Nanobody design against UPF0260 protein GOX1406

The target is UPF0260 protein GOX1406 from Gluconobacter oxydans. Its site combines a strand open to backbone pairing with neighbouring loops and helices.

Target sequence: MTSPTAPFWQTVPLDQMSSEQWESLCDGCGRCCLNKLRDEDTEEVIYTNVACRLLDTHTCRCTDYADRHRKVPDCVTLTPELLAEIDWLPPSCSYRLLRDGFDLPDWHPLRTGNEKGVHSSGASVQDRCISERRAGPLEDHLEDWPGEWPDRSPLCHALKRKG

Starting nanobody: QVQLVESGGGVVQPGRSLRLSCAASGFISSFNEIGWYRQAPGKQRELVARIEIGSDETNYADSVKGRFTISRDNSKNTMYLQMNSLKPEDTAVYYCAALKRLYHVVYRYYWGQGTQVTVSS

Predicted starting complex, target first:
């Protein structure tokens, strides 16, 4: 018995997902597009409320996703290989949750078909950030984002996720 | 590894000028922002002047506008702070700083060790 009753993100190994499956994991929260400071002493990542110049601060979508590397040449292309090593994704990021053995939140678009759940849950940066074009010095924008991260659920089937 | 080294500090009388220099071990053009900060005894470190490298936009603390000028010489990998009409309240340790993008959306500040500026009669 196979996949119609078990969603792909619970059963397909991250490095074996199709491009369509992989891209659909993103919940559109925008937090990964916030500028971050890596602390010089501890290497801890400290978030700011300053967003990448390509991020639409209301929709939380990249305004030029397909052409983003022409405008931001070092924009991260998140692959399963990079995901295994990256340490600065926000705790609510779908890719981080699945890497760490947790299921997607109940409000995730893949579960509900509703792209607005990330905003109403408080997980997105919608209208809570400022474009780096207007922000001025980054150190004036350090934020200890509120403790309203989405609830995390253990993914029982994630412990059996195999390639 | 980025290293920043300040020089040019000293003791001066009110109304005089000093020019601070900051030499970088790497290319200044590779930074996203360069600047000068200062910290007086018992106070928090504060921004004095900055340049955003891509736009060449500058910003100054209100207390130094019209008196201080930040500049750079990319060929020498050096930035400068020209401090005119110095006042006793300008007395502080001055730090050179650079903000470098390690990769998209992740940045780090690099700091010099500081140079003392004392304005007293």
């Amino acid at each position: 018995m196979t996949s119609p009753t078990a969603p792909f993100w619970q059963t397909v190994p991250l490095d074996q997902m199709s491009s369509e499956q992989w891209e659909s994991l993103c919940d559109g929260c925008g937090r990964c597009c916030l500028n971050k400071l890596r602390d010089e002493d501890t290497e801890e990542v400290i978030y700011t409320n300053v967003a990448c110049r390509l991020l639409d601060t209301h929709t939380c979508r990249c305004t030029d996703y397909a052409d983003r590397h022409r405008k931001v040449p070092d924009c991260v292309t998140l692959t399963p290989e990079l995901l295994a090593e990256i340490d600065w994704l926000p705790p609510s990021c779908s890719y981080r949750l699945l890497r760490d053995g947790f299921d997607l939140p109940d409000w995730h678009p893949l579960r509900t078909g509703n792209e607005k759940g990330v905003h109403s849950s408080g997980a997105s940066v919608q209208d809570r950030c400022i474009s780096e074009r207007r922000a001025g010095p980054l150190e004036d924008h350090l934020e200890d984002w509120p403790g309203e991260w989405p609830d995390r659920s253990p993914l029982c089937h994630a412990l059996k996720r195999k390639g | 590894q980025v290293q920043l080294v300040e020089s040019g500090g000293g003791v001066v009388q009110p109304g005089r000028s000093l020019r601070l220099s900051c030499a970088a071990s790497g290319f200044i053009s590779s930074f996203n922002e360069i600047g000068w900060y200062r910290q007086a005894p018992g106070k928090q470190r504060e921004l004095v002047a900055r340049i955003e490298i891509g736009s060449d936009e500058t910003n100054y603390a209100d207390s130094v506008k019209g008196r201080f000028t930040i500049s750079r010489d990319n060929s020498k990998n050096t930035m400068y702070l020209q401090m005119n009409s110095l006042k006793p309240e300008d007395t502080a340790v001055y730090y050179c700083a650079a903000l470098k993008r390690l990769y998209h959306v992740v940045y780090r500040y690099y700091w010099g060790q500081g140079t003392q500026v004392t304005v007293s009669s």

Numbering runs sequentially along each chain, not by an antibody scheme. Initially, the binder's CDR3 loop pairs with target K36 and R38 and reaches target D74, W88 and E139. All structures and binding effects here are computed and would need confirming by experiment. Each trial edits the template, the best binder so far.

1. Problem: Binder Y109 rests against target L37 and E139, binder E33 grazes target P137, and binder N32 and K100 make no steady contact. What does N32Y+E33S+K100Q+Y109L do?

Solution: Predicted affinity increases greatly, and this becomes the template. The pose shifts: L109 packs against target L37 and pairs with the backbone of target R38 and E40. Target E139 gains a hydrogen bond from S33 and a salt bridge from binder R50. Longer strand pairing may explain the gain, though no edit is isolated.

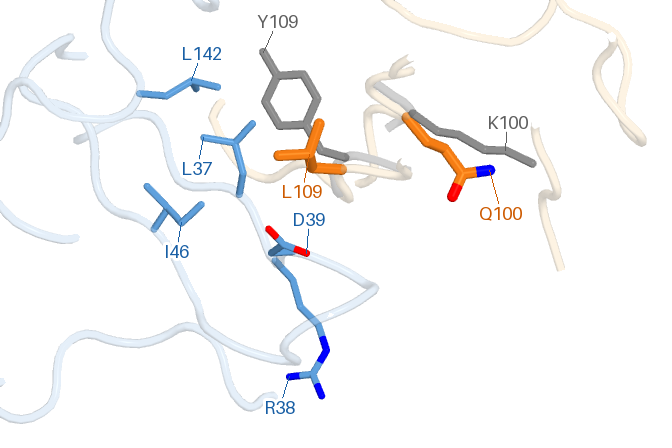
Y109L and K100Q near target L37, R38 and D39, with the old binder overlaid on the new pose (old side chains gray, new orange, target blue). The close-ups each come from a single predicted structure, whose polar contacts are dashed; the text counts only contacts that most of the models share.

2. Problem: Binder R101 forms a salt bridge with target D74, Y103 touches target V76, and V105 nestles against target L34, N35 and C52. Binder E52 has no steady partner. How does E52L+R101Q+Y103L+V105G fare?

Solution: It is predicted to bind worse. G105 keeps its backbone bonds but has no side chain to pack, a plausible cause. Q101 also loses the salt bridge.

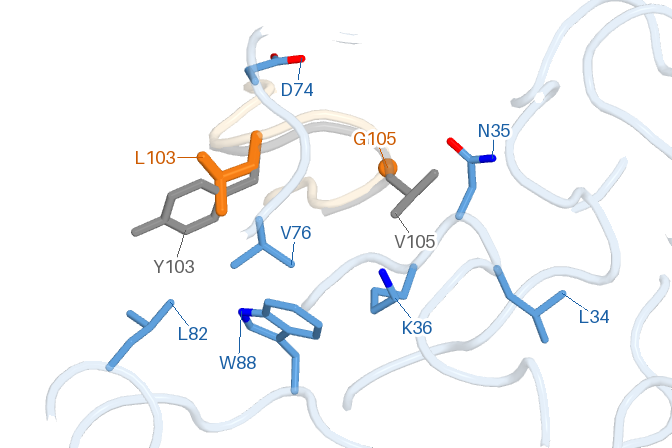
V105G and Y103L near target L34, N35 and V76.

3. Problem: Binder N59 touches target P137, while binder H104, next to the packed V105, hydrogen-bonds to target D74 and E132. What follows from N59V+H104R+V105N?

Solution: Predicted affinity decreases sharply, and no reliable pose emerges. Long arginine and polar asparagine may fit this snug patch poorly.

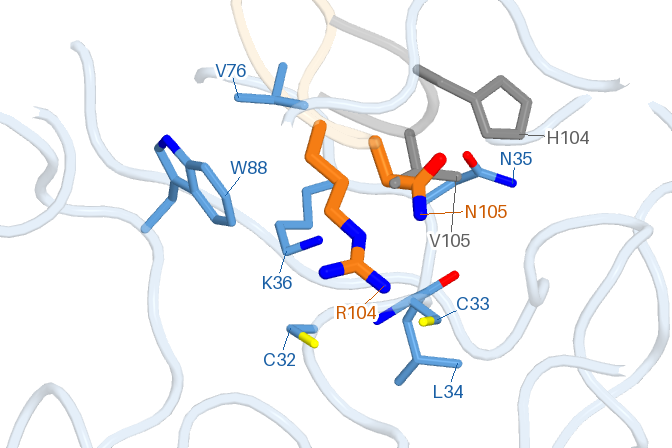
V105N and H104R near target C33, L34 and N35.

4. Problem: Binder S33, R101 and Y103 contact target E139, D74 and V76 respectively, while binder Q100 has no steady partner. What about S33V+Q100K+R101E+Y103N?

Solution: Predicted affinity is about unchanged, so the template stays. V33 loses the hydrogen bond, and E101 puts like charge near target D74. Both original interactions therefore seem dispensable, unless other edits compensate.

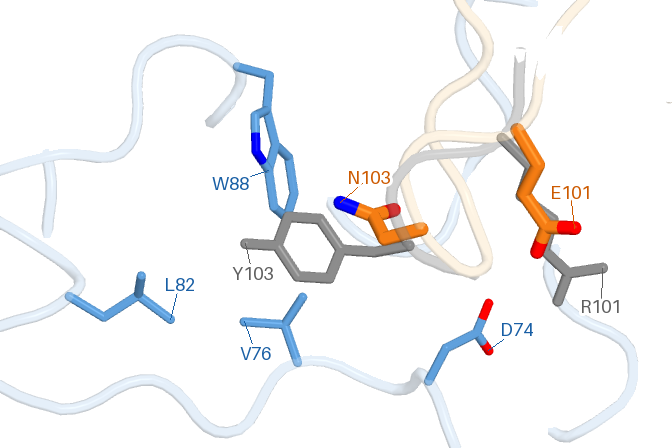
Y103N and R101E near target D74 and V76.

5. Problem: Binder L109 lies against target L37 and pairs with target R38 and E40. What does L109S alone do?

Solution: It is expected to hurt. Serine preserves the backbone pairing, but both it and binder L99 lose contact with target L37. Nonpolar cover for that leucine probably matters.

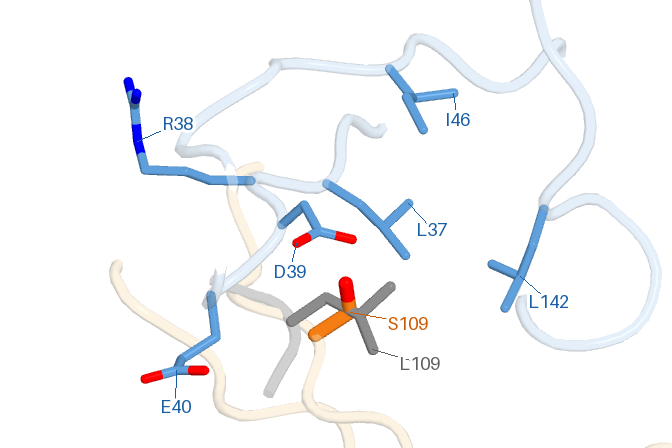
L109S near target L37, R38 and E40.

6. Problem: Binder Y103 touches target V76, V105 sits by target L34, N35 and C52, and V106 meets target W88. How does Y103L+V105L+V106L compare?

Solution: It is predicted to bind about equally well and is not kept. L103 and L106 touch target W88, while L105 packs against target C33, N35 and C52. These surfaces appear to accept different hydrophobic shapes.

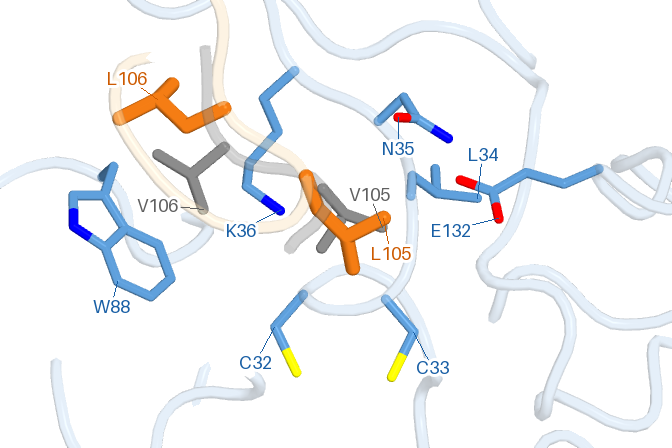
V105L and V106L near target C33, K36 and W88.

7. Problem: Binder L109 offers target L37 a branched aliphatic side chain. What happens with L109F?

Solution: Predicted affinity decreases greatly. F109 retains the packing and backbone pairing, although binder H104 and V105 each lose a backbone bond. The contacts do not explain so large a drop; perhaps the bulky ring displaces the loop.

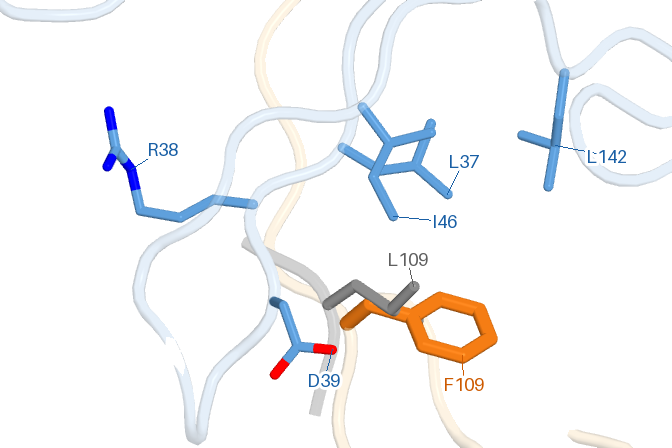
L109F near target L37, D39 and I46.

8. Problem: Binder R108 forms a salt bridge with target E40. What is the effect of R108L?

Solution: The edit is predicted to strengthen binding and joins the template. L108 gives up the salt bridge but packs against both target R38 and E40. Leucine probably suits their aliphatic stems, and it removes a positive charge near target R38.

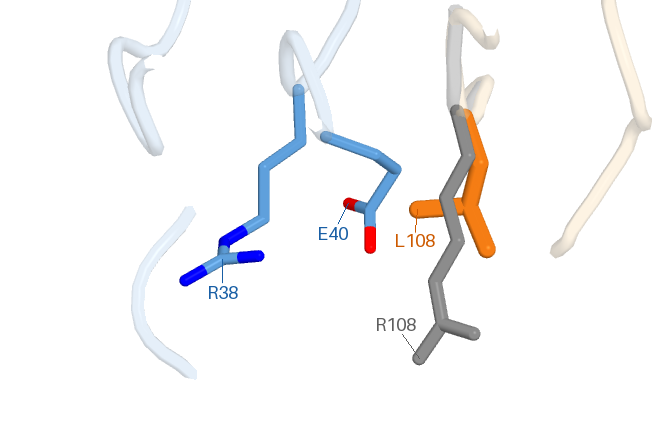
R108L beside target R38 and E40.

9. Problem: Binder S33 bonds to target E139, Y103 now touches target V76 and W88, and L109 touches target L37 and D39. What does S33V+Y103Q+L109Y do?

Solution: The design is predicted to bind far worse. Y109 packs against target E139 instead of L37, while V33 and Q103 make only glancing contacts. Given trial 7, the ring at 109 is the leading suspect.

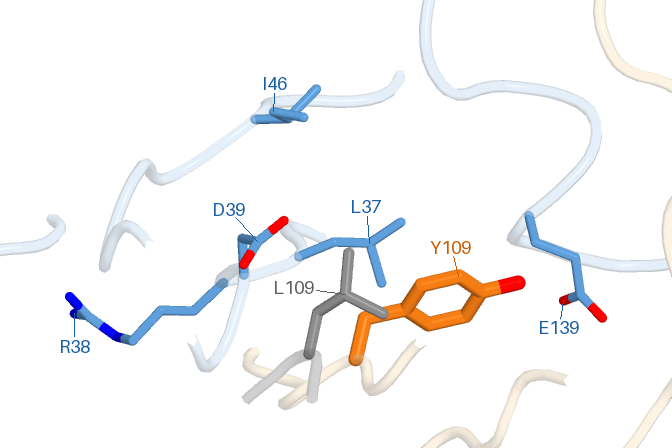
L109Y near target L37, D39 and E139.

10. Problem: Binder L99 touches target L37 and E139, R101 pairs with target D74, V105 occupies the patch around target L34, and L108 covers target R38 and E40. How does L99M+R101N+V105Q+L108Y fare?

Solution: These edits are predicted to weaken binding. M99 keeps its partners, N101 loses the salt bridge, and Y108 trades target R38 for W88. Q105 still packs, but burying its amide may be costly.

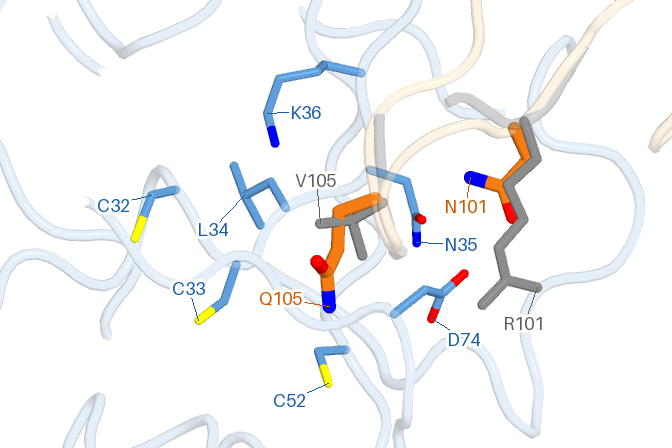
V105Q and R101N near target L34, C52 and D74.

11. Problem: Binder R50 forms a salt bridge with target E139, H104 bonds to target D74 and E132, and Y107 pairs with target K36 and R38 while covering target L37 and L138. What about R50H+H104Y+Y107K?

Solution: Predicted affinity decreases steeply, and the pose changes. Y104 remains well packed, but H50 disengages and K107 keeps only a new salt bridge to target E43. Losing the strand pairing at 107 likely contributes.

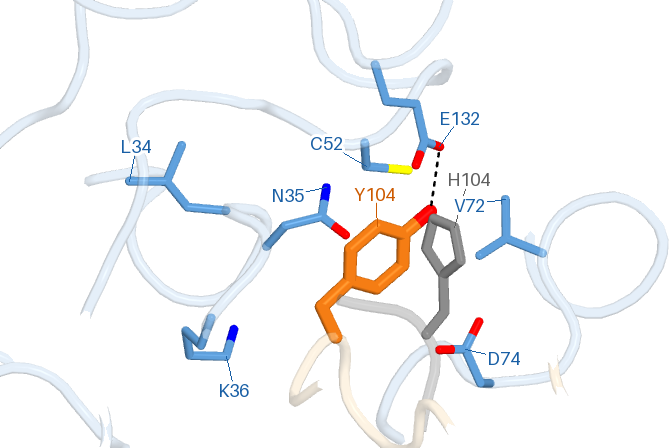
H104Y among target C52, V72, D74 and E132.

12. Problem: Binder S33, Y103, V105 and L109 have partners that include target E139, W88, L34 and L37 respectively. What follows from S33R+Y103Q+V105G+L109Y?

Solution: The combination is expected to hurt badly. Its pose is too uncertain to assign contacts, but removing the side chain at 105 and placing a ring at 109 echo earlier losses.

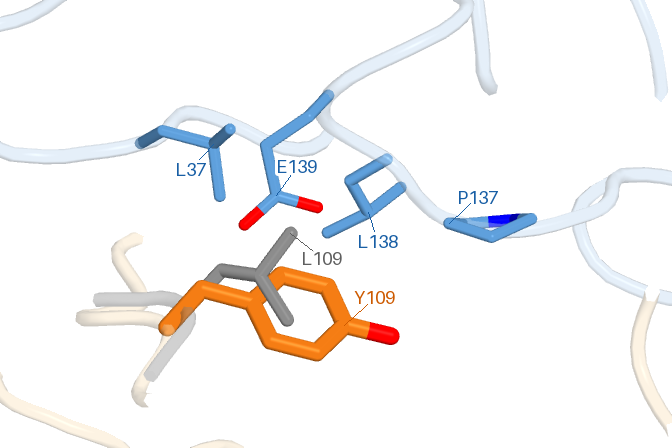
L109Y near target L37, L138 and E139, with the old binder overlaid on the new pose.

13. Problem: Binder R101 pairs with target D74, Y103 rests on target V76 and W88, and L109 meets target L37 and D39. What does R101K+Y103H+L109K do?

Solution: It is predicted to bind much worse, with no dependable pose. A charge at 109, beside nonpolar target L37, is a possible cause.

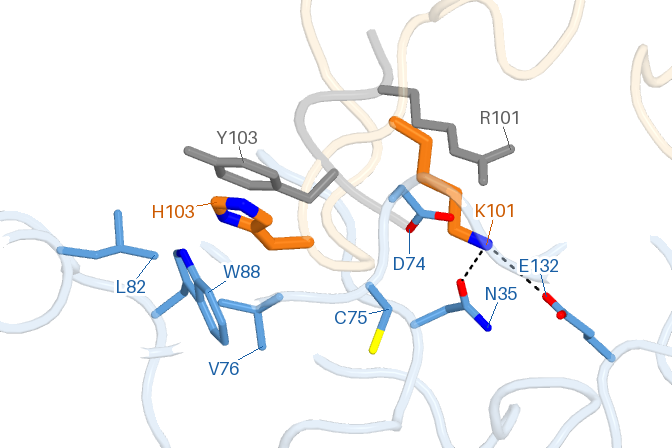
Y103H and R101K near target D74, V76 and W88.

14. Problem: Binder D56 has no steady partner, Y103 and V106 share target W88, and V105 lies against target L34, N35 and C52. How does D56G+Y103L+V105L+V106L compare?

Solution: Predicted affinity holds about level, and the template stays. L105 adds target C33, while binder H104 loses some hydrogen bonding. As in trial 6, the leucines seem to preserve enough packing.

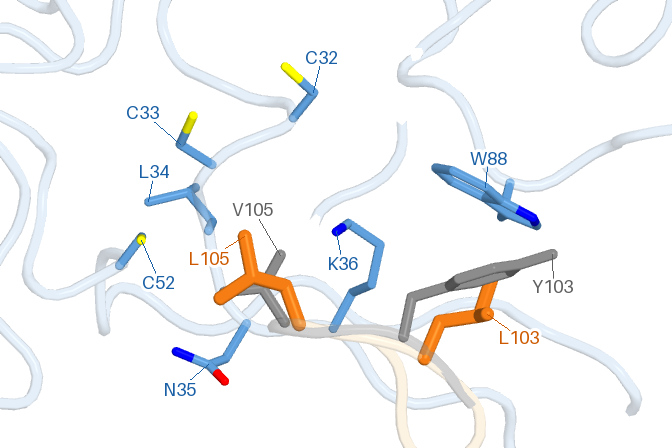
V105L and Y103L near target C33, C52 and W88.

15. Problem: Binder S33 bonds to target E139, R101 pairs with target D74, and Y103 touches target V76 and W88. What is the effect of S33E+R101K+Y103F?

Solution: Predicted affinity increases, and the edits are kept. K101 retains the salt bridge and F103 the packing, while E33 brings like charge near target E139. The contacts do not explain the gain.

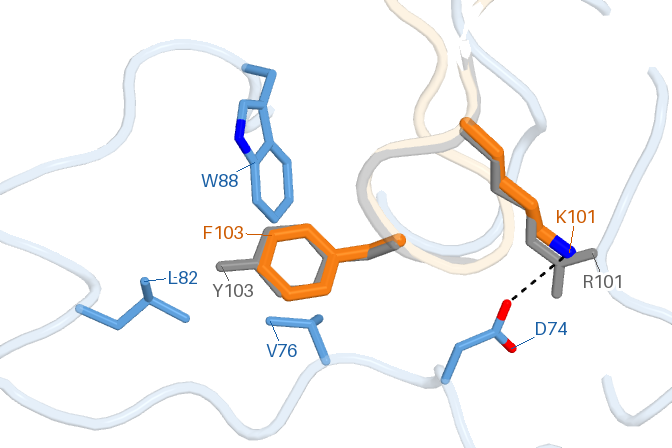
Y103F and R101K near target D74, V76 and W88.

The best design comes from trial 15 and is predicted to bind far better than the start. It carries N32Y+K100Q+R101K+Y103F+R108L+Y109L, with position 33 back at glutamate.

Final nanobody: QVQLVESGGGVVQPGRSLRLSCAASGFISSFYEIGWYRQAPGKQRELVARIEIGSDETNYADSVKGRFTISRDNSKNTMYLQMNSLKPEDTAVYYCAALQKLFHVVYLLYWGQGTQVTVSS

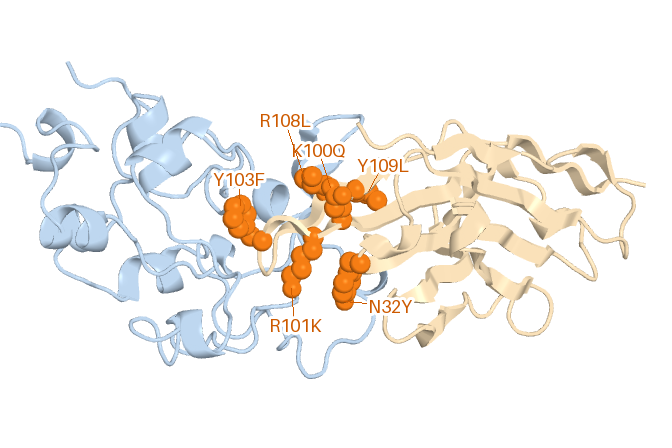
The final complex, with the target pale blue, the binder pale orange and side chains differing from the start as orange spheres.

The predictions favor a CDR3 whose backbone at 105, 107 and 109 pairs with target K36, R38 and E40. Single edits support leucine over arginine at 108, and leucine over serine or phenylalanine at 109. Combined edits suggest valine or leucine at 105 and 106, and keeping binder H104 by target D74 and E132, Y107 over target L37 and L138, and R50 opposite target E139.

Binder positions 33, 101 and 103 appear more tolerant, with glutamate, lysine and phenylalanine in the best combination. The predictions disfavor small polar or aromatic residues at 109 and, less certainly, lysine there, glycine or amides at 105, and changes that break the strand pairing.